# Designing a minibinder against a Ktedonobacteraceae ferredoxin

The target is a ferredoxin from Ktedonobacteraceae.

Target sequence: MAESSSPLTGQVQDTIRDCLRCHTACMESAVIAKQKQAAHGNVMLDCSELALVTAHMLLRDSPLAGYACQACSSACAHCADVASRIGDTDCANACRACENACTQLVKMVPF

Starting binder: VPVRYFRTREDRERTVAILREHLEADLPLIAKFGPGAPPRVVAAAARRAALEPAIQKSEVTGDDSALLPFL

The predicted pose of the binder on its target:
């Protein structure tokens, strides 16, 4: 049977990893921004928290995970734009990866 | 009440691997900011430090409820 090799199962795990990587990158950028009192630090912190919550909901196979993925995708798109404008390439790349993963997962999982 | 939270050993091992991967990536970052870190960063460090004891307790007792705070 294809249970252990299901494309959806593997994609869920890839999405979890992208969300956790996004959480960590956004947390680092948020701390640096808040130490400089830059206004964009709050957006990055919000994105970091949404990414973490999304990863946890996916880990526990929550029936609410689709809502989190939609919110996380939108937040990551916004945070990637902010990070790009200030030249924070690592955060921007992590946010784009997370945005894309969440968007694709929502398309493949009925909600 | 079921002693095991996960349907299979493989599901538990995959979840634990993901949680450890996150801990390995996150802890050095949290340590980098020291006393100046925002309170949410400090709280995340405390939660992450509890992960390995929780994994070990779950393994020894067969009761995966110790992992629920991390799911």
């Amino acid at each position: 049977m294809a249970e252990s090799s299901s494309p959806l199962t593997g994609q869920v795990q890839d999405t979890i990893r992208d969300c956790l990587r996004c959480h960590t990158a956004c947390m680092e950028s948020a701390v640096i921004a808040k130490q400089k009192q830059a206004a964009h630090g709050n957006v990055m912190l919000d994105c970091s928290e949404l990414a973490l919550v999304t990863a946890h909901m996916l880990l526990r196979d929550s029936p609410l995970a689709g809502y989190a993925c939609q919110a996380c995708s939108s937040a990551c798109a916004h945070c990637a734009d902010v990070a790009s404008r200030i030249g924070d390439t690592d955060c921007a790349n992590a946010c784009r990866a997370c945005e894309n993963a969440c968007t694709q997962l929502v398309k493949m999982v009925p909600f | 009440v079921p002693v095991r939270y996960f349907r299979t050993r493989e599901d538990r091992e995959r979840t634990v691997a993901i949680l450890r991967e996150h801990l390995e990536a996150d802890l050095p970052l949290i340590a980098k900011f020291g006393p100046g870190a925002p309170p949410r960063v400090v709280a995340a460090a405390a939660r992450r430090a509890a992960l390995e004891p929780a994994i070990q307790k779950s393994e020894v007792t067969g009761d995966d409820s110790a992992l629920l705070p991390f799911l």

All structures here are predicted, and every binding outcome is computed from them rather than measured.

## Step 1: L19V+R48G

Problem: Would the L19V+R48G variant bind better or worse than the starting design?

Solution: Neither; predicted binding is about the same. The binder's Leu19 in helix 1 shrinks, and Arg48 in helix 2 loses its side chain. Neither design docks reliably, so contacts cannot be compared. The start remains the running best.

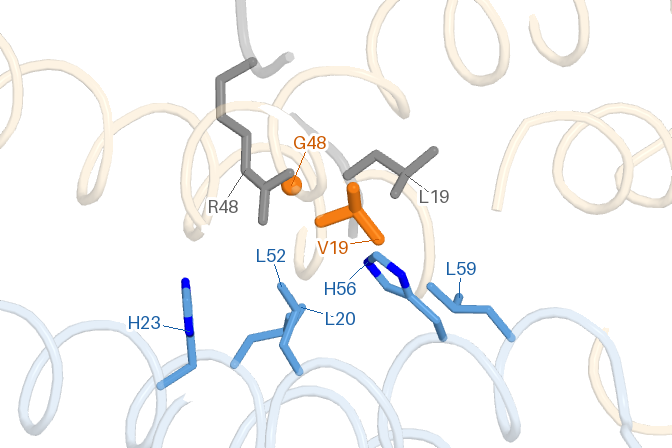
L19V+R48G near target Leu20, His23 and Leu52, with old side chains gray, new ones orange and target residues blue. In every panel, a dashed line is a polar contact in that particular model; the discussion ignores those that don't recur across predictions.

## Step 2: E21L+D26E+F33H

Problem: Is E21L+D26E+F33H likely to harm binding?

Solution: Yes, it is predicted to be harmful, and is dropped. Binder helix 1 loses one acid, lengthens another and takes a more polar ring. Without a dependable pose, the cause is unclear.

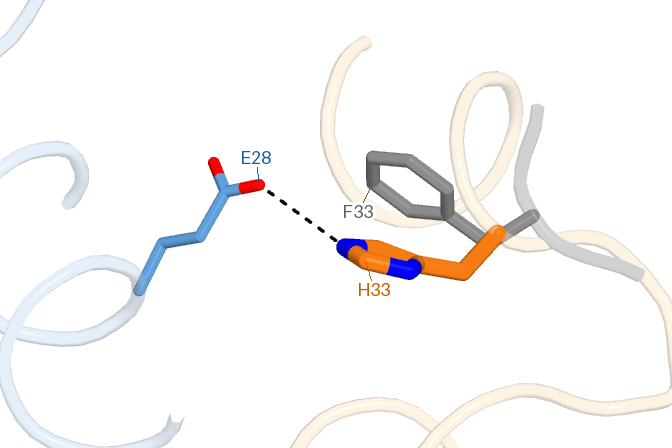
F33H near target Glu28, with the old binder laid onto the new pose.

## Step 3: H22V+K32W

Problem: Should I expect H22V+K32W to leave binding intact, or change it?

Solution: Expect a change for the worse. Two polar side chains on binder helix 1 become hydrophobic, yet the binder still finds no definite position. Neither substitution is kept.

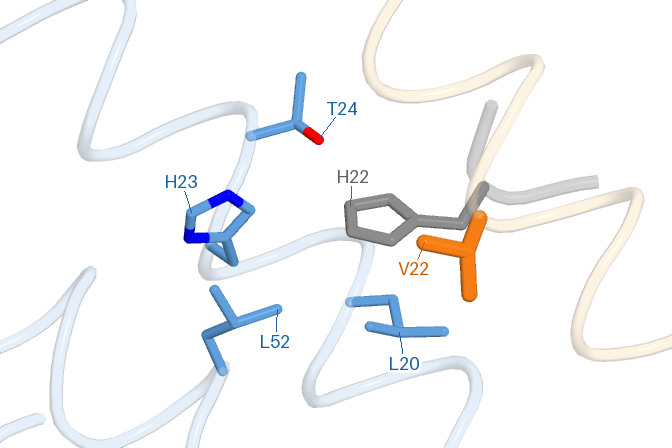
H22V near target Leu20, His23 and Thr24.

## Step 4: E21M+K32F

Problem: Weaker or stronger: the binder with E21M+K32F?

Solution: Weaker in the prediction, so the start stays. Opposite charges on binder helix 1 give way to hydrophobic groups. Placement remains uncertain, suggesting that this extra oily surface is not enough to anchor it.

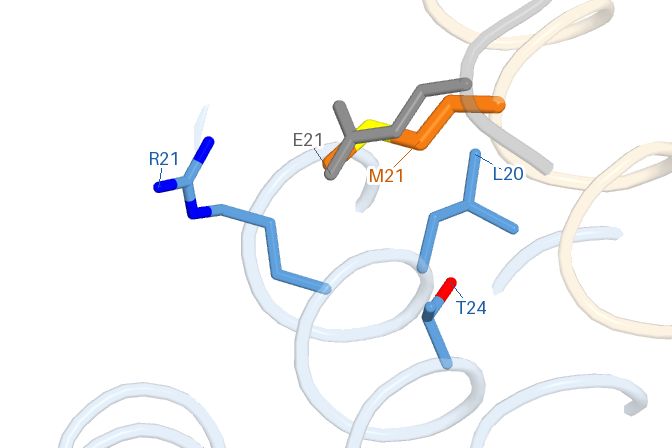
E21M near target Leu20, Arg21 and Thr24, with the old binder overlaid.

## Step 5: E21T+H22N

Problem: Does E21T+H22N give stronger binding than the running best?

Solution: No, predicted binding weakens, and the pair is discarded. Both replacements are small, polar residues with modest helix propensity. They might loosen binder helix 1, but no trustworthy complex supports an explanation.

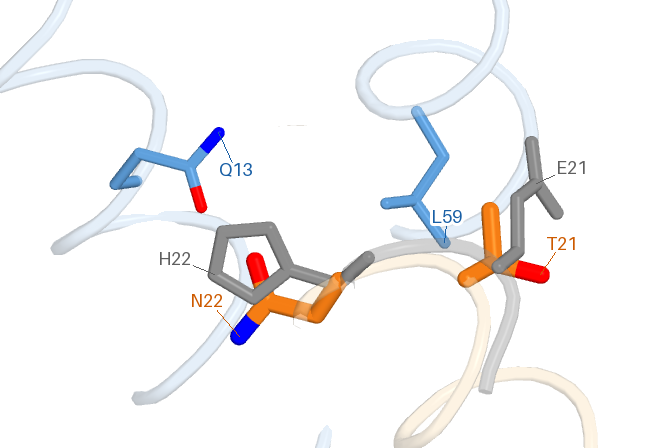
E21T+H22N with target Gln13 and Leu59, with the old binder overlaid.

## Step 6: R14E+E21R+L29M

Problem: In brief, what is the expected effect of R14E+E21R+L29M?

Solution: It is expected to diminish binding, and is not kept. Two charges on binder helix 1 trade places, and Leu29 becomes a more flexible methionine. Docking is too uncertain to assign a cause.

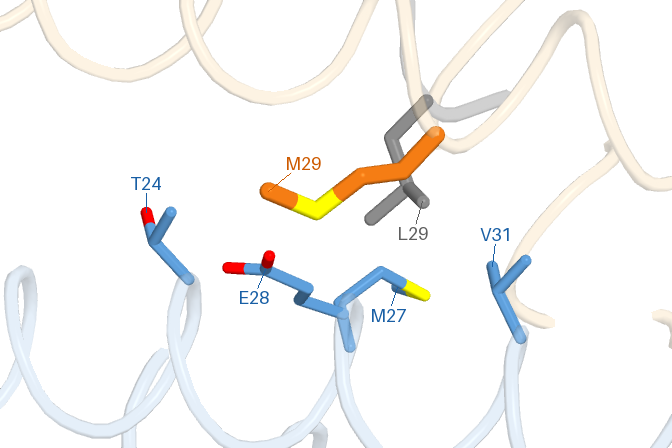
L29M near target Met27, Glu28 and Val31, with the old binder overlaid.

## Step 7: I18F+R40M

Problem: Would I18F+R40M bind better or worse than the running best?

Solution: Neither; computed binding is about equal. The binder gains an aromatic ring on helix 1 and loses a positive charge on helix 2 without settling onto the target. The start stays.

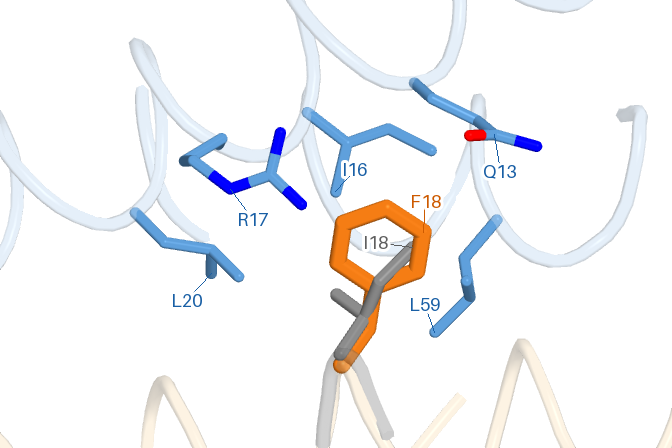
I18F near target Gln13, Ile16 and Arg17.

## Step 8: K32E+R40K+R48E

Problem: Is K32E+R40K+R48E likely to harm binding?

Solution: No, it is predicted to be neutral. Binder helices 1 and 2 each exchange a base for an acid, while position 40 stays positive. No clear interface emerges, and nothing carries forward.

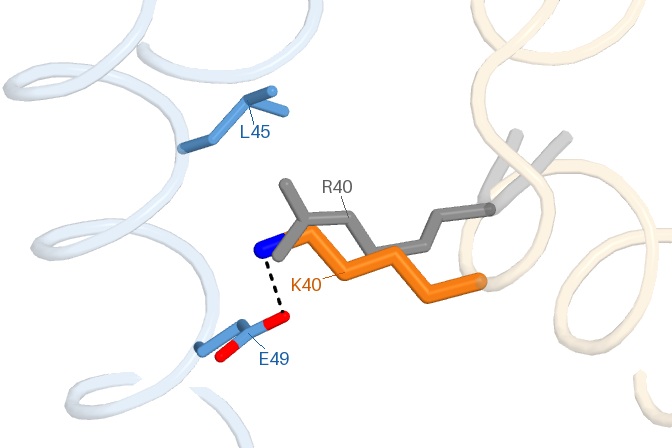
R40K near target Leu45 and Glu49.

## Step 9: I18S+L19V+D26T

Problem: Should I expect I18S+L19V+D26T to preserve binding, or change it?

Solution: Expect it to worsen. Binder helix 1 loses hydrophobic bulk and an acid, and may become less stable, though no reliable contacts explain the result. The start remains the running best.

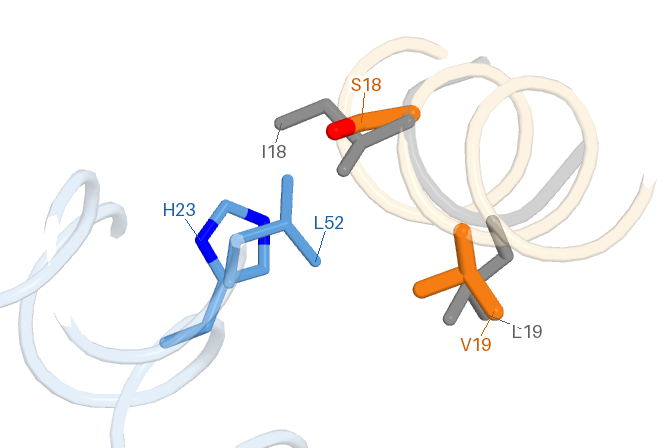
I18S+L19V with target His23 and Leu52, with the old binder overlaid.

## Step 10: L29S+G36N

Problem: Weaker or stronger: the binder with L29S+G36N?

Solution: Weaker, as modelled, so both are dropped. Binder helix 1 loses a hydrophobic side chain and the following loop loses a flexible glycine. The pose, and therefore the reason, stays unresolved.

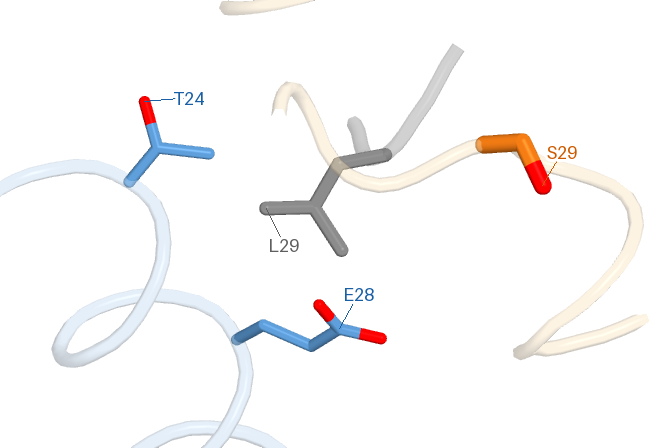
L29S near target Thr24 and Glu28.

## Step 11: V3G+L68R

Problem: Does V3G+L68R give stronger binding than the running best?

Solution: Yes, predicted binding is far stronger, and this becomes the running best. The binder now docks in a defined way, yet neither Gly3 in its opening loop nor Arg68 in helix 3 consistently touches the target. The effect may be indirect, through a freer loop or a more polar outer surface. Neither substitution can be credited alone.

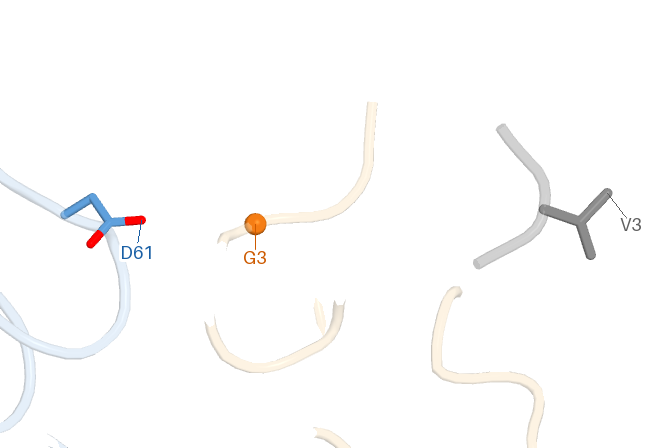
V3G near target Asp61, with the old binder overlaid.

## Step 12: P2A+R40H+A50R

Problem: Briefly, what effect on binding is expected from P2A+R40H+A50R?

Solution: It is expected to enhance binding, and all three substitutions carry forward. On binder helix 2, Arg40 rests against target Leu45 and forms a salt bridge with target Glu49. His40 gives up that bridge but lies against both target Met27 and Leu45, so a compact ring may suit this hydrophobic patch.

Binder positions 2 and 50 make no lasting target contact before or after. Elsewhere, binder Arg47 gains a hydrogen bond to target His23 and contact with target Leu52, while binder Lys32 loses its salt bridge to target Glu28. The gain belongs to the set.

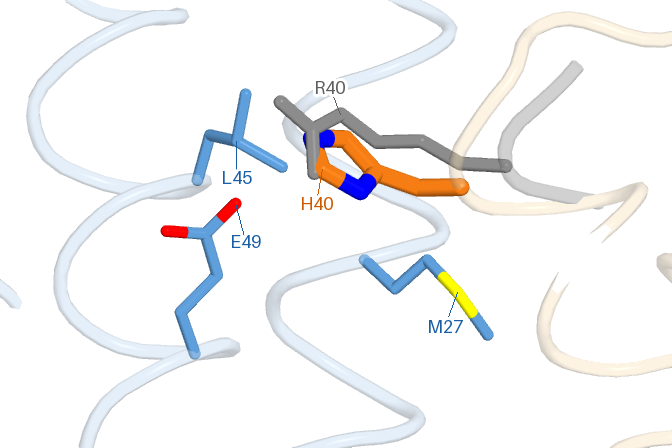
R40H near target Met27, Leu45 and Glu49.

## Step 13: E10M+E21K

Problem: Would E10M+E21K bind better or worse than the running best?

Solution: Far worse in the prediction, so it is dropped. On binder helix 1, Glu10 only grazes target Glu3 and Ser5, whereas Met10 settles against that Glu3. Binder Glu21 forms a salt bridge with target Arg21, whereas Lys21 holds no contact. Putting a like charge near that arginine plausibly hurts, although the substitution is not isolated. Binder Lys32 regains its bridge to target Glu28 without rescuing the design.

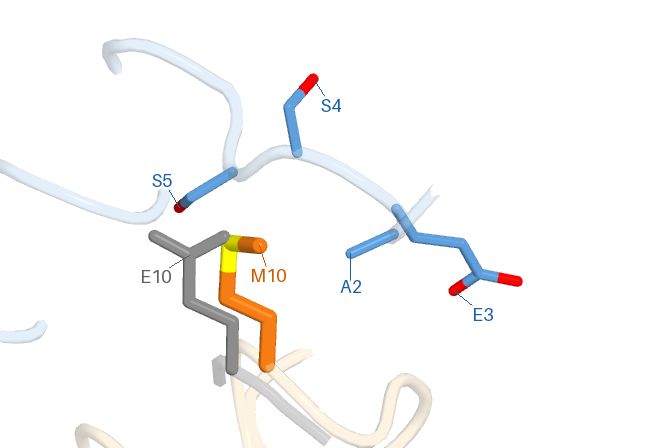
E10M near target Glu3 and Ser5.

## Step 14: L19Y+L29N+F33K

Problem: Is L19Y+L29N+F33K likely to harm binding?

Solution: Yes, the predicted harm is large, and the running best stands. Beforehand, on binder helix 1, Leu19 brushes target Leu20 and Leu59, Leu29 lies against target Met27 and Glu28, and Phe33 covers target Val31. Afterwards, the binder cannot be placed reliably. The polar replacements may remove hydrophobic anchors, and tyrosine may be too bulky, but these effects cannot be separated.

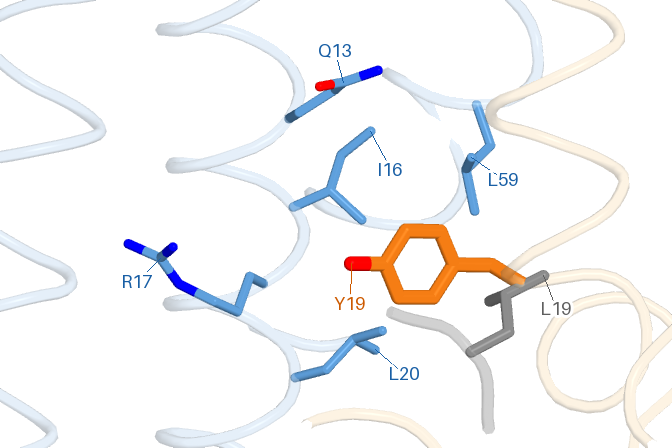
L19Y near target Ile16, Leu20 and Leu59.

## Step 15: Y5Q+D26Q

Problem: Should I expect Y5Q+D26Q to leave binding intact, or change it?

Solution: Expect a change for the better; this becomes the running best. In the binder's opening loop, Tyr5 touches target Thr9, Val12 and Leu59. Gln5 instead meets target Val12 and Ile16 and hydrogen-bonds to the backbone of target Leu58. On binder helix 1, Asp26 hydrogen-bonds to target Thr24. The longer Gln26 keeps that bond, rests against the threonine and also bonds to target His23.

Glutamine's reach and neutral amide appear to suit both sites, though their shares are unknown. Binder Leu19 also closes onto target Leu59, while binder Arg47 loses its bond to target His23.

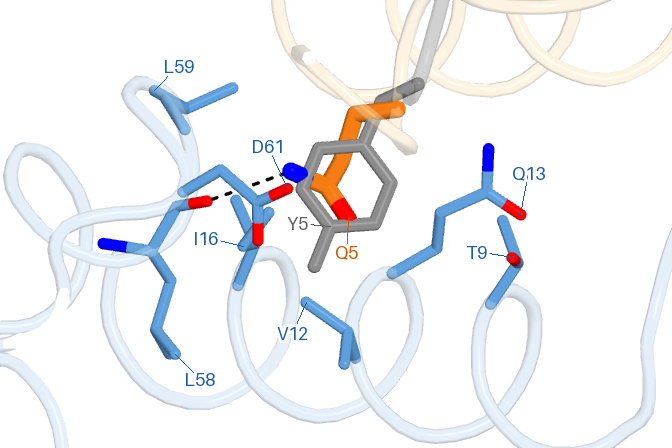
Y5Q near target Val12, Ile16 and Leu58.

## Step 16: Q5Y+E59I

Problem: Weaker or stronger: the binder with Q5Y+E59I?

Solution: Much weaker, as modelled, and it is discarded. Binder Tyr5 touches target Thr9, Val12 and Asp61, but lacks glutamine's contact with target Ile16 and its bond to the target Leu58 backbone. Binder position 59, on helix 2, has no stable target partner either way.

Binder Arg14 loses its bond to the target Gly10 backbone, and binder Gln26 loses its bond to target His23 and its close fit against Thr24. New contacts from binder Lys32 and Phe33 to target Glu28, and from Phe33 to target Ile32, evidently do not compensate.

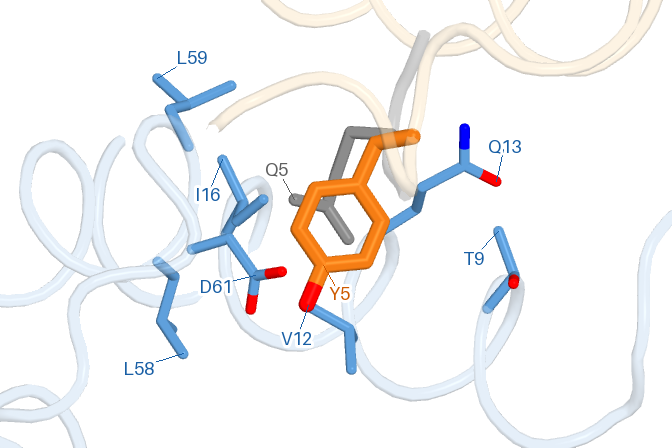
Q5Y near target Thr9, Val12 and Asp61.

## Step 17: Q5Y+P28R

Problem: Does Q5Y+P28R give stronger binding than the running best?

Solution: No, predicted binding weakens greatly, and neither substitution is kept. Binder Tyr5 meets target Thr9, Val12, Gln13 and Leu59, again forfeiting Ile16 and the Leu58 bond. Binder position 28, on helix 1, makes no persistent contact as proline or arginine.

Binder Ala25 and Leu29 now touch target Thr24, and binder Lys32 pairs with target Glu28. However, binder Arg4 and Gln26 no longer nestle against target Asp61 and Thr24, respectively, and binder Arg14 loses its bond to target Gly10. Two large losses sharing Q5Y implicate tyrosine, though neither tests it alone.

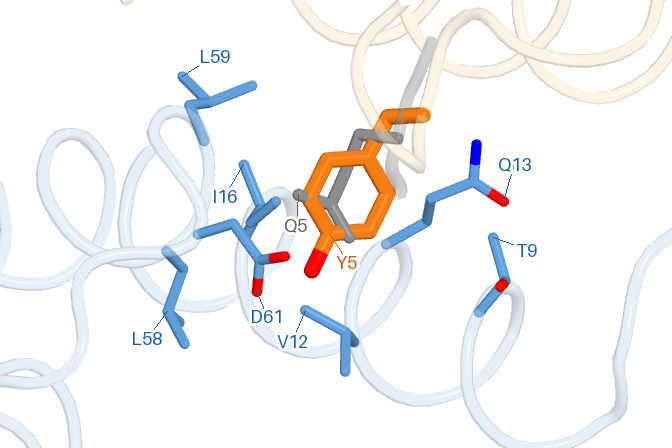
Q5Y near target Val12, Gln13 and Leu59.

## What this target wants from a binder

The overall best comes from step 15. It carries P2A+V3G+Y5Q+D26Q+R40H+A50R+L68R and is predicted to bind far better than the start.

Final binder: VAGRQFRTREDRERTVAILREHLEAQLPLIAKFGPGAPPHVVAAAARRARLEPAIQKSEVTGDDSALRPFL

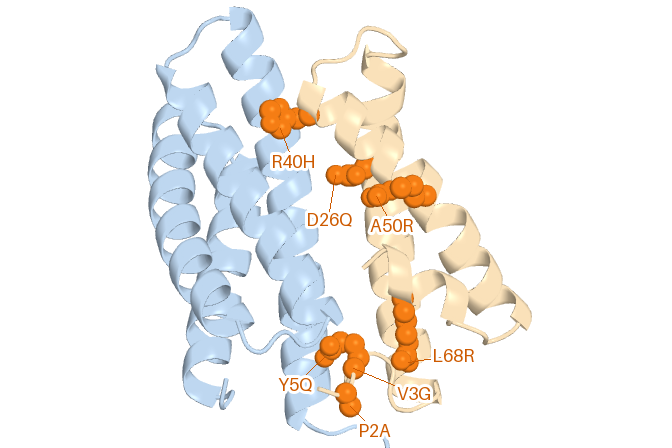
The final complex, with the target pale blue, the binder pale orange and side chains that differ from the start as orange spheres.

The predictions favor neutral hydrogen-bonding side chains at binder positions 5 and 26, where glutamines reach the target's Leu58 backbone and its His23 and Thr24. Binder Asp11, Arg14 and Thr15 add hydrogen bonds around target Gln13. Complementary charges pair binder Arg4, Arg14 and Glu21 with target Asp61, Asp14 and Arg21, respectively.

They also favor hydrophobic residues along binder helix 1: Ile18 against target Gln13 and Arg17, Leu19 against target Leu59, Leu29 against target Met27, and Phe33 against target Val31. Binder His40 covers target Met27 and Leu45 and, in the final model, hydrogen-bonds to target Glu49. Binder Gly3 and Arg68 are worth keeping together, although contacts do not explain their benefit.

Judging from combined substitutions, the predictions disfavor tyrosine at binder position 5, replacing Glu21, and polar residues at 29 and 33. A salt bridge from binder Lys32 to target Glu28 appears dispensable, since several designs with much weaker predicted binding have it and the best does not.